Scientist: The target is large ribosomal subunit protein bL28: MSRRCELTAKGAQVGHKVSHSNIKTKRRFLPNLVNVTFLSDALGRPVRLRVSTNALKSVDHRGGLDGFLLKAKDAELSPKAVDIKRQIQKKKLTAELAALA

The starting nanobody, numbered sequentially along its chain, is: QVQLQESGGGLVQAGGSLRLSCAVSGSFSDIFKTGWYRQAPGKQREFVASITSDGDTDYRDSVKGRFTISRDNAKNTVYLQMNSLKPEDTAVYYCNALIELPDDEGNLTYYWGQGTQVTVSS

Co-folded model of the target and the binder:
Amino acid sequence: MSRRCELTAKGAQVGHKVSHSNIKTKRRFLPNLVNVTFLSDALGRPVRLRVSTNALKSVDHRGGLDGFLLKAKDAELSPKAVDIKRQIQKKKLTAELAALA
Amino acid sequence: QVQLQESGGGLVQAGGSLRLSCAVSGSFSDIFKTGWYRQAPGKQREFVASITSDGDTDYRDSVKGRFTISRDNAKNTVYLQMNSLKPEDTAVYYCNALIELPDDEGNLTYYWGQGTQVTVSS
């Protein structure tokens, strides 16, 4: 079964090299994946994603999901995360335009 | 439901110490990670420290050596010991926790406290 982080692209793995002599313990080199419910302030709703523990650390260090996504480059994000980022950007733009009206 | 309650904030002179507490109450299966964040007026919320259920700690560089995060599992309480406080440490301090609920196994949800004010006078 192929399980992937729904937030960061492939390069977010910690310990991403697998020892040739110790294949069975290589689960330790794959991202530890957890299902996490974030609250998106911009979207006003929970966002449930399966994420690596490294990605979760990055979210924490940027103060939450929205801040993480807005600062991240698209190449660093999974396709699902890019879609969520675009939704956040659209919400912020729509709010900006409404304020000008 | 789950609630987080911060305490221990206050006014202290530079060089002083404070100990913040965050008690987790309610119905939950497990606490995966707890942490402290702070937000000064007009600034973005910033990471301060975290501790995982297995005791792994992490700190913002500017507080390493001055702040210590610890946990009392029996009380479901996390502490932030803040020593050698500086005026730039002035902020509202929030705790959060990443928690597994009994009716949502396999999923972790963030919970946030309401914050406690820390003011460091020069």

All structures and effects on binding here are computed predictions, not laboratory measurements.

Does the nanobody mutation D104E make the association less stable?

Colleague: No, the predicted association becomes more stable, and this variant becomes the baseline. D104, in CDR3, forms a salt bridge with target R48. Glutamate keeps the charge on a longer side chain but makes no lasting contact, so the contacts don't explain the gain.

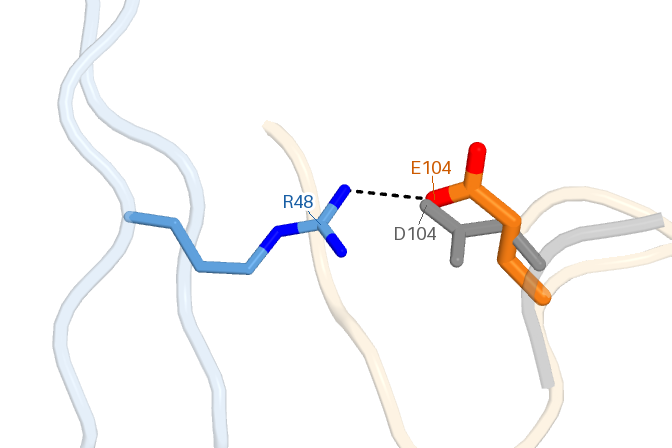
D104E is shown near target R48, with the old side chain gray, the new one orange and target residues blue. The close-ups each come from a single predicted structure, whose polar contacts are dashed; the text follows the consensus of the predictions, so the two can differ.

Scientist: Tell me if T34L/D56S/P102Y compromises binding.

Colleague: Yes, predicted binding is severely compromised. These positions lie in CDR1, CDR2 and CDR3 respectively, and none steadily touches the target before or after. Altered loop shape could be responsible, but the contacts offer no explanation.

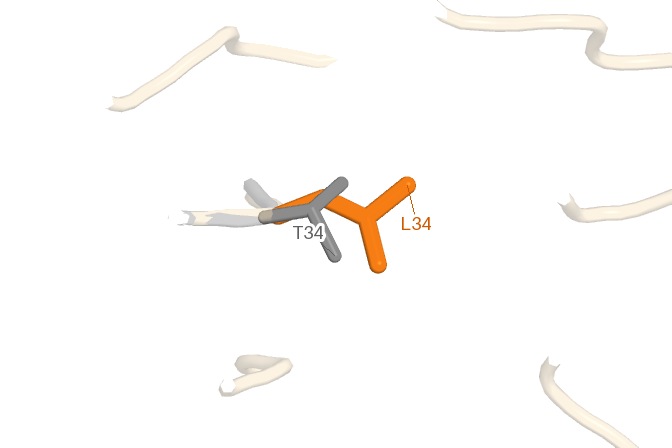
T34L is shown with no target residue close enough to draw.

Scientist: Does T109S gain or lose affinity compared with the baseline?

Colleague: It loses predicted affinity. In CDR3, T109 rests against target T37, which serine only grazes. Serine keeps the hydroxyl but lacks threonine's methyl group, so that small piece of packing probably matters.

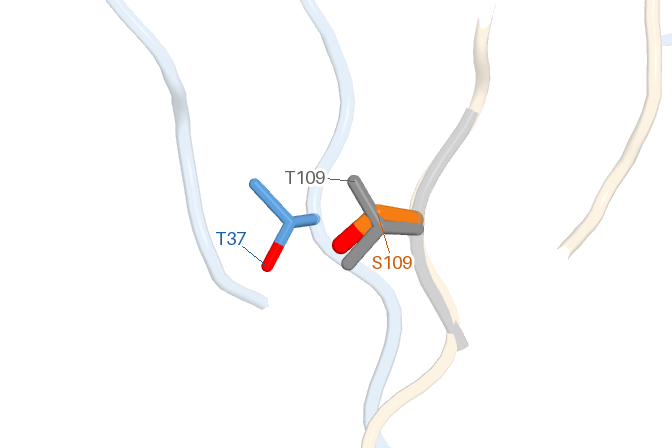
T109S is shown beside target T37.

Scientist: Does K33H/G106H/Y110L destabilize the association?

Colleague: Yes, the modelled association is far less stable, and the nanobody can't be placed reliably. In the baseline, K33 in CDR1 forms a salt bridge with target D60, and G106 in CDR3 brushes target N35. The nanobody's Y110 lies against target V36, F38 and L56, pairs backbones with T37 and hydrogen-bonds to D60. Histidine is mostly uncharged and leucine has no hydroxyl, so both links to D60 may be lost.

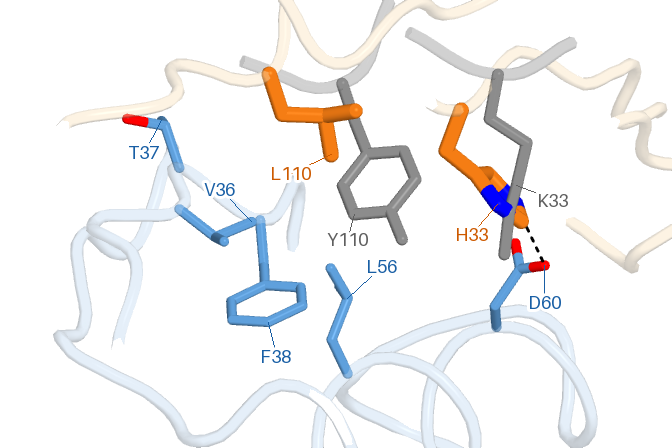
Y110L and K33H are shown with target V36, T37, F38, L56 and D60.

Scientist: Tell me whether N107F/L108D/Y110F compromises binding.

Colleague: Yes, predicted binding falls sharply, with no dependable arrangement of the complex. In the baseline's CDR3, N107 hydrogen-bonds to target T37 and leans on R48, while L108 packs against target V34 and pairs its backbone with N35 and T37. The mutations remove two polar groups and put a charge beside a valine. Any of these could contribute.

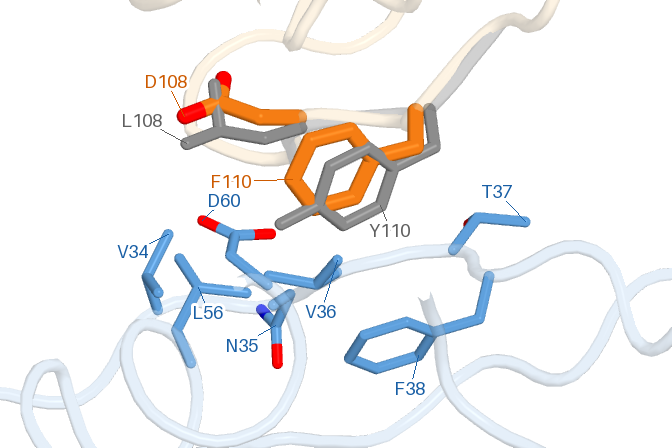
Y110F and L108D are laid onto the earlier design's pose, with target V34 through F38, L56 and D60.

Scientist: Does L98A/E104R/G106V gain or lose affinity?

Colleague: It loses a great deal of predicted affinity, and its placement is uncertain. All three sit in CDR3, where L98 lightly touches target V36 and L56, E104 has no steady partner, and G106 skims target N35. Arginine might repel target R48, and valine might strain a turn that suits glycine, but neither is tested alone.

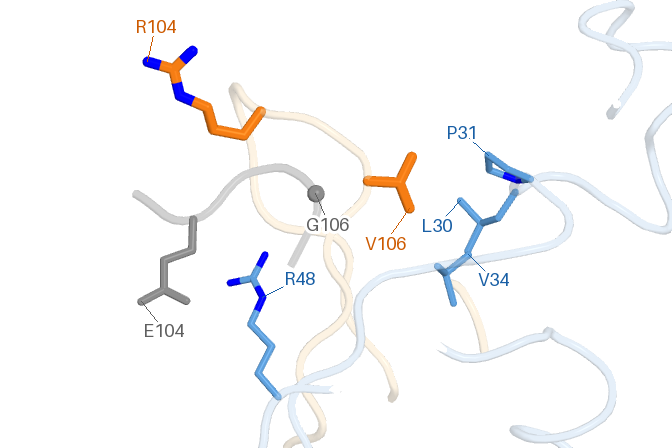
G106V and E104R are shown with target L30, P31, V34 and R48.

Scientist: Does K33Y/N107T/L108I make the complex less stable?

Colleague: Yes, much less stable in the prediction, which settles on no clear binding mode. Tyrosine cannot replace K33's salt bridge to target D60. Threonine and isoleucine both branch close to the backbone, which may disturb how CDR3 fits along target V34, N35 and T37.

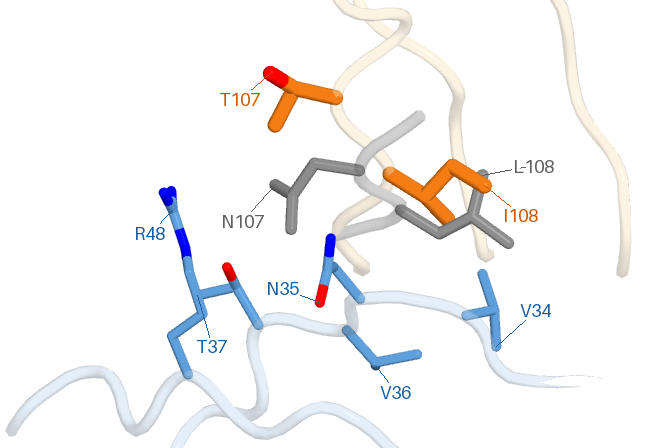
L108I and N107T are overlaid on the earlier design's pose, with target V34 through T37 and R48.

Scientist: Is binding compromised by D58L/E104S/L108G?

Colleague: Yes, computed binding is far weaker, and the new contacts can't be trusted. Leucine cannot make the hydrogen bond from D58, in CDR2, to target H61. Glycine removes the side chain covering target V34 and may loosen the backbone pairing. The nanobody's E104 has no steady contact to lose.

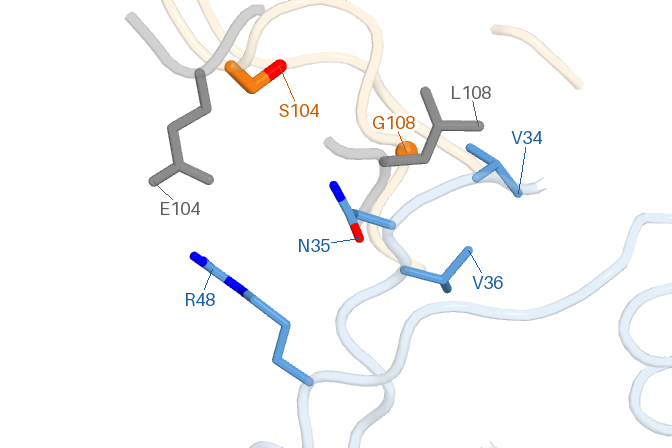
L108G and E104S are laid onto the earlier design's pose, with target V34, N35, V36 and R48.

Scientist: Explain whether D58N gains or loses affinity.

Colleague: It loses predicted affinity. Asparagine is about the size of aspartate and can form hydrogen bonds, yet the bond to target H61 disappears. That suggests the histidine prefers a negatively charged acceptor here.

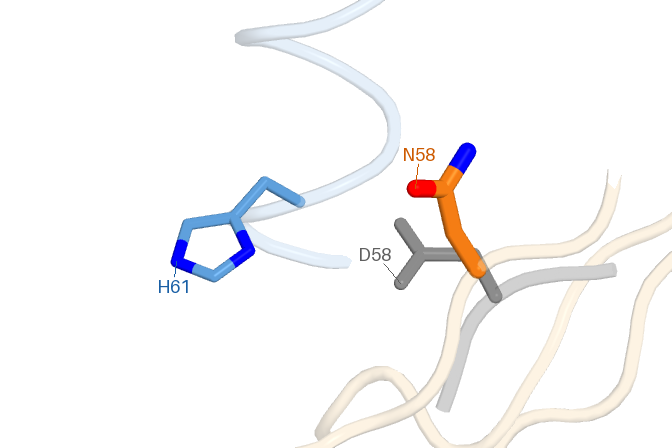
D58N is shown beside target H61.

Scientist: Does D30F/F32Y/E104D make the association less stable?

Colleague: No, it is predicted to become more stable, and this is the new baseline. None of the replaced residues has a steady contact. Now, in CDR1, F30 lies against target R28, and Y32 against target R28 and L30; aromatic rings suit both arginine's flat charged group and leucine's hydrocarbon. Restoring D104 recovers the salt bridge to target R48, and the nanobody's N107 gains a hydrogen bond to target N35. No single mutation can take the credit.

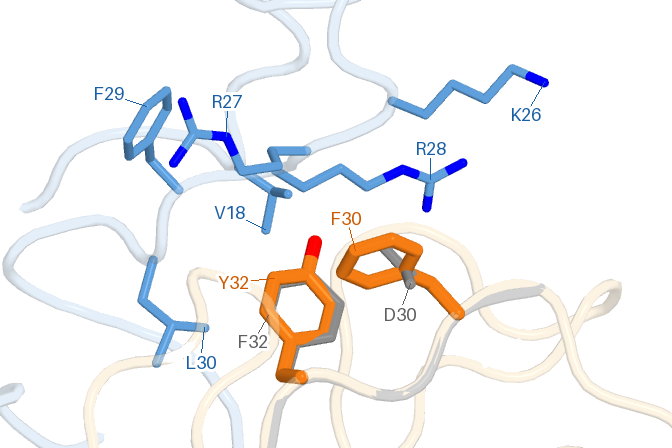
F32Y and D30F are shown with target V18 and K26 through L30, with the old binder laid onto the new pose.

Scientist: Tell me if K33I/S53G/Y110R compromises binding.

Colleague: Yes, expected binding drops steeply, leaving the nanobody's position unresolved. S53, in CDR2, has no regular partner, but K33 and Y110 both hold target D60. Isoleucine removes the salt bridge, and arginine probably suits the hydrophobic patch of target V36, F38 and L56 poorly.

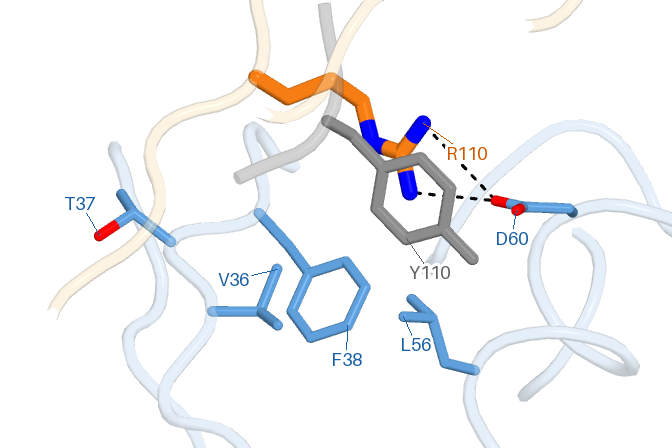
Y110R is shown with target V36, T37, F38, L56 and D60.

Scientist: Does F30Q/D54W/D58K gain or lose affinity against the baseline?

Colleague: It loses heavily in predicted affinity, with no reliable fit. F30Q removes the ring on target R28, and D54W adds bulk where CDR2 just reaches target R27. D58K reverses the charge facing target H61, which is a plausible cause given D58N, though not an isolated one.

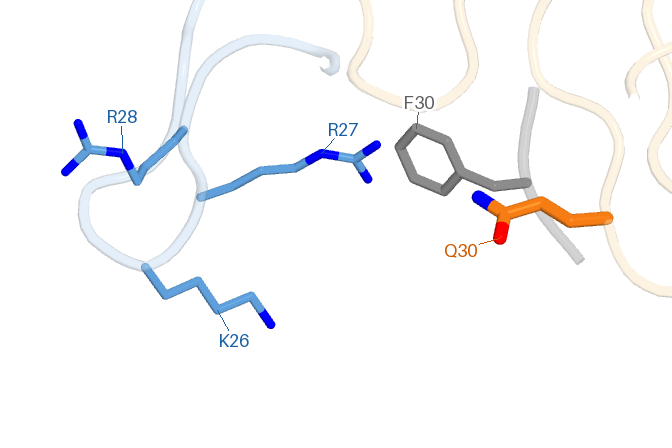
F30Q is shown with target K26, R27 and R28.

Scientist: Does D103S destabilize the association?

Colleague: No, predicted stability is about the same, and the baseline keeps D103. Neither side chain at this CDR3 position steadily touches the target. The nanobody's L108 picks up packing against target V18, without evident benefit.

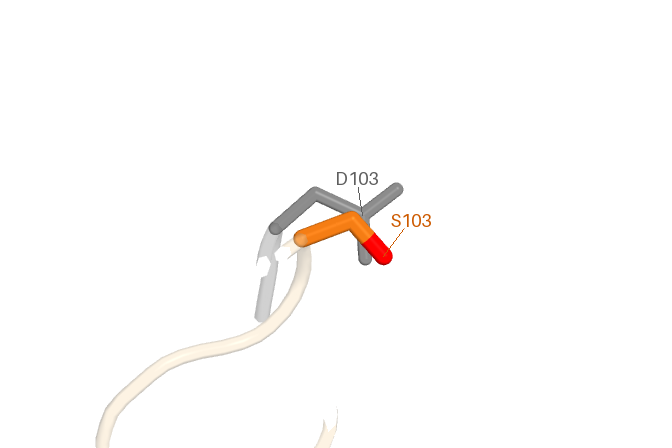
D103S is shown with no target residue near enough to draw.

Scientist: Tell me whether F30Q/I99V/N107S compromises binding.

Colleague: It doesn't; it strengthens predicted binding, and all three mutations join the baseline. Q30 gives up the packing on target R28, so that contact appears dispensable. Position 99, in CDR3, has no lasting contact either way. S107 still rests on target N35 but hydrogen-bonds to target R48, where N107 bonded to N35. That switch may help, although the mutations aren't separated.

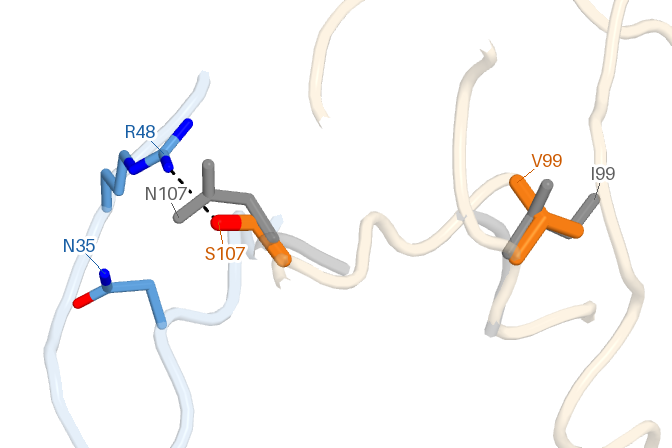
N107S and I99V are shown with target N35 and R48.

Scientist: Does D104W/S107Q/L108V gain or lose affinity?

Colleague: Its computed affinity is far lower. W104 loses the salt bridge to target R48, although Q107 hydrogen-bonds to that arginine and lies against it. V108 keeps the backbone pairing with target N35 and T37 but shifts its packing from target V34 to V36. Backbone pairing apparently cannot make up for these side-chain changes.

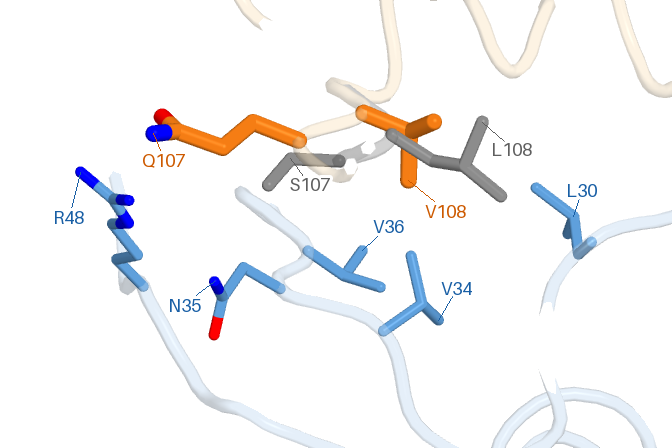
L108V and S107Q are shown with target L30, V34, N35, V36 and R48, with the old binder laid onto the new pose.

Scientist: Does L98K/T109D/Y110W make the association less stable?

Colleague: Yes, the modelled association is much less stable, and its geometry is unclear. Lysine brings a charge near target V36 and L56, and aspartate replaces the threonine resting on target T37. Tryptophan stays aromatic but is larger and lacks tyrosine's hydroxyl for target D60. Each could hurt.

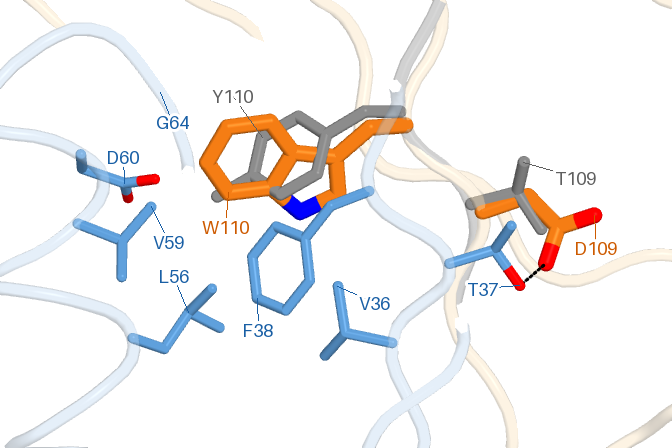
Y110W and T109D are shown with target V36, T37, F38, L56, V59, D60 and G64.

Scientist: Is binding compromised by L98V/L108I/Y110R?

Colleague: Yes, predicted binding is greatly weakened, with no convincing placement. The first two mutations stay hydrophobic but reshape side chains near target V34, V36 and L56. Arginine again removes the ring from the target's hydrophobic patch, the most drastic change chemically, though the others may contribute.

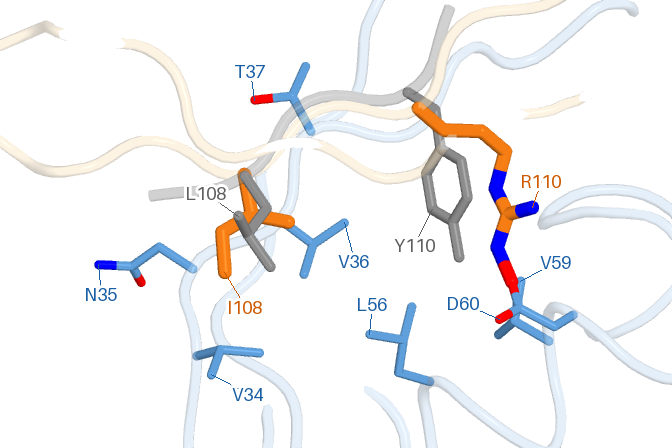
Y110R and L108I are shown with target V34 through T37, L56, V59 and D60.

Scientist: Explain whether D58A/S107T/Y110K gains or loses affinity.

Colleague: It loses much of its predicted affinity, and where it sits is uncertain. Alanine removes the acceptor for target H61, threonine adds a methyl near target N35 and R48, and lysine replaces the ring on target V36, F38 and L56. Losing two anchors together probably accounts for much of this.

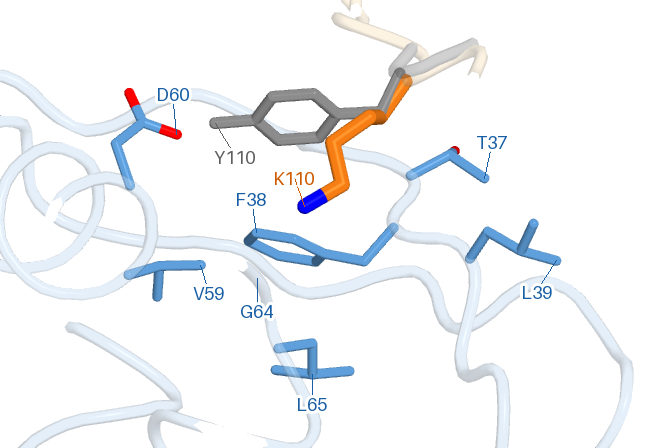
Y110K is laid onto the earlier design's pose, with target T37, F38, L39, V59, D60, G64 and L65.

Scientist: Which design comes out best overall?

Colleague: The one carrying D30Q/F32Y/I99V/N107S, which is predicted to bind far better than the start and has a confidently modelled interface: QVQLQESGGGLVQAGGSLRLSCAVSGSFSQIYKTGWYRQAPGKQREFVASITSDGDTDYRDSVKGRFTISRDNAKNTVYLQMNSLKPEDTAVYYCNALVELPDDEGSLTYYWGQGTQVTVSS

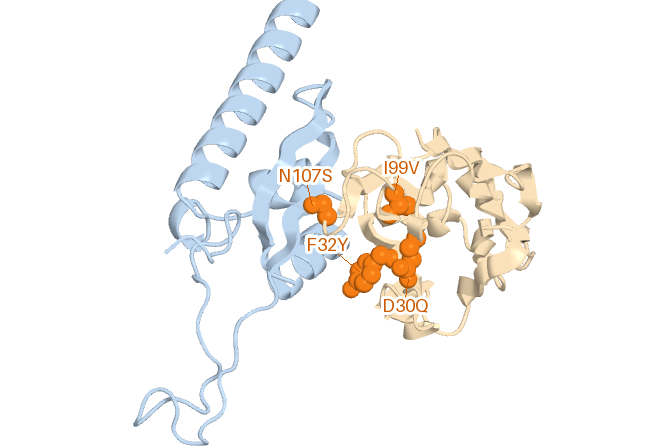
The final complex shows the target in pale blue and the binder in pale orange, with side chains that differ from the start as orange spheres.

Scientist: What does this target want from a binder?

Colleague: The predictions favor a CDR3 that pairs backbones with the target strand at N35 and T37. Along it, they favor leucine at 108 against target V34, threonine at 109 against target T37, and tyrosine at 110, covering target V36, F38 and L56 while bonding to D60.

Around that core they favor lysine at 33 for target D60, aspartate at 58 for target H61, and a small polar residue at 107 near target R48. The binder's D104 also pairs with R48, although glutamate does better in the starting background. Tyrosine at 32 comes with an improvement but is never isolated. In the framework, F47 meets target H61, Y37 meets target G63, R45 bonds to target D41 and G63, and W112 rests on target L39.

The clearest things to avoid are neutralizing binder position 58 and trimming 109 to serine, since each alone weakens predicted binding. Every variant replacing the binder's K33, L108 or Y110 fares far worse, always alongside other mutations, so the predictions favor keeping all three without establishing what each is worth.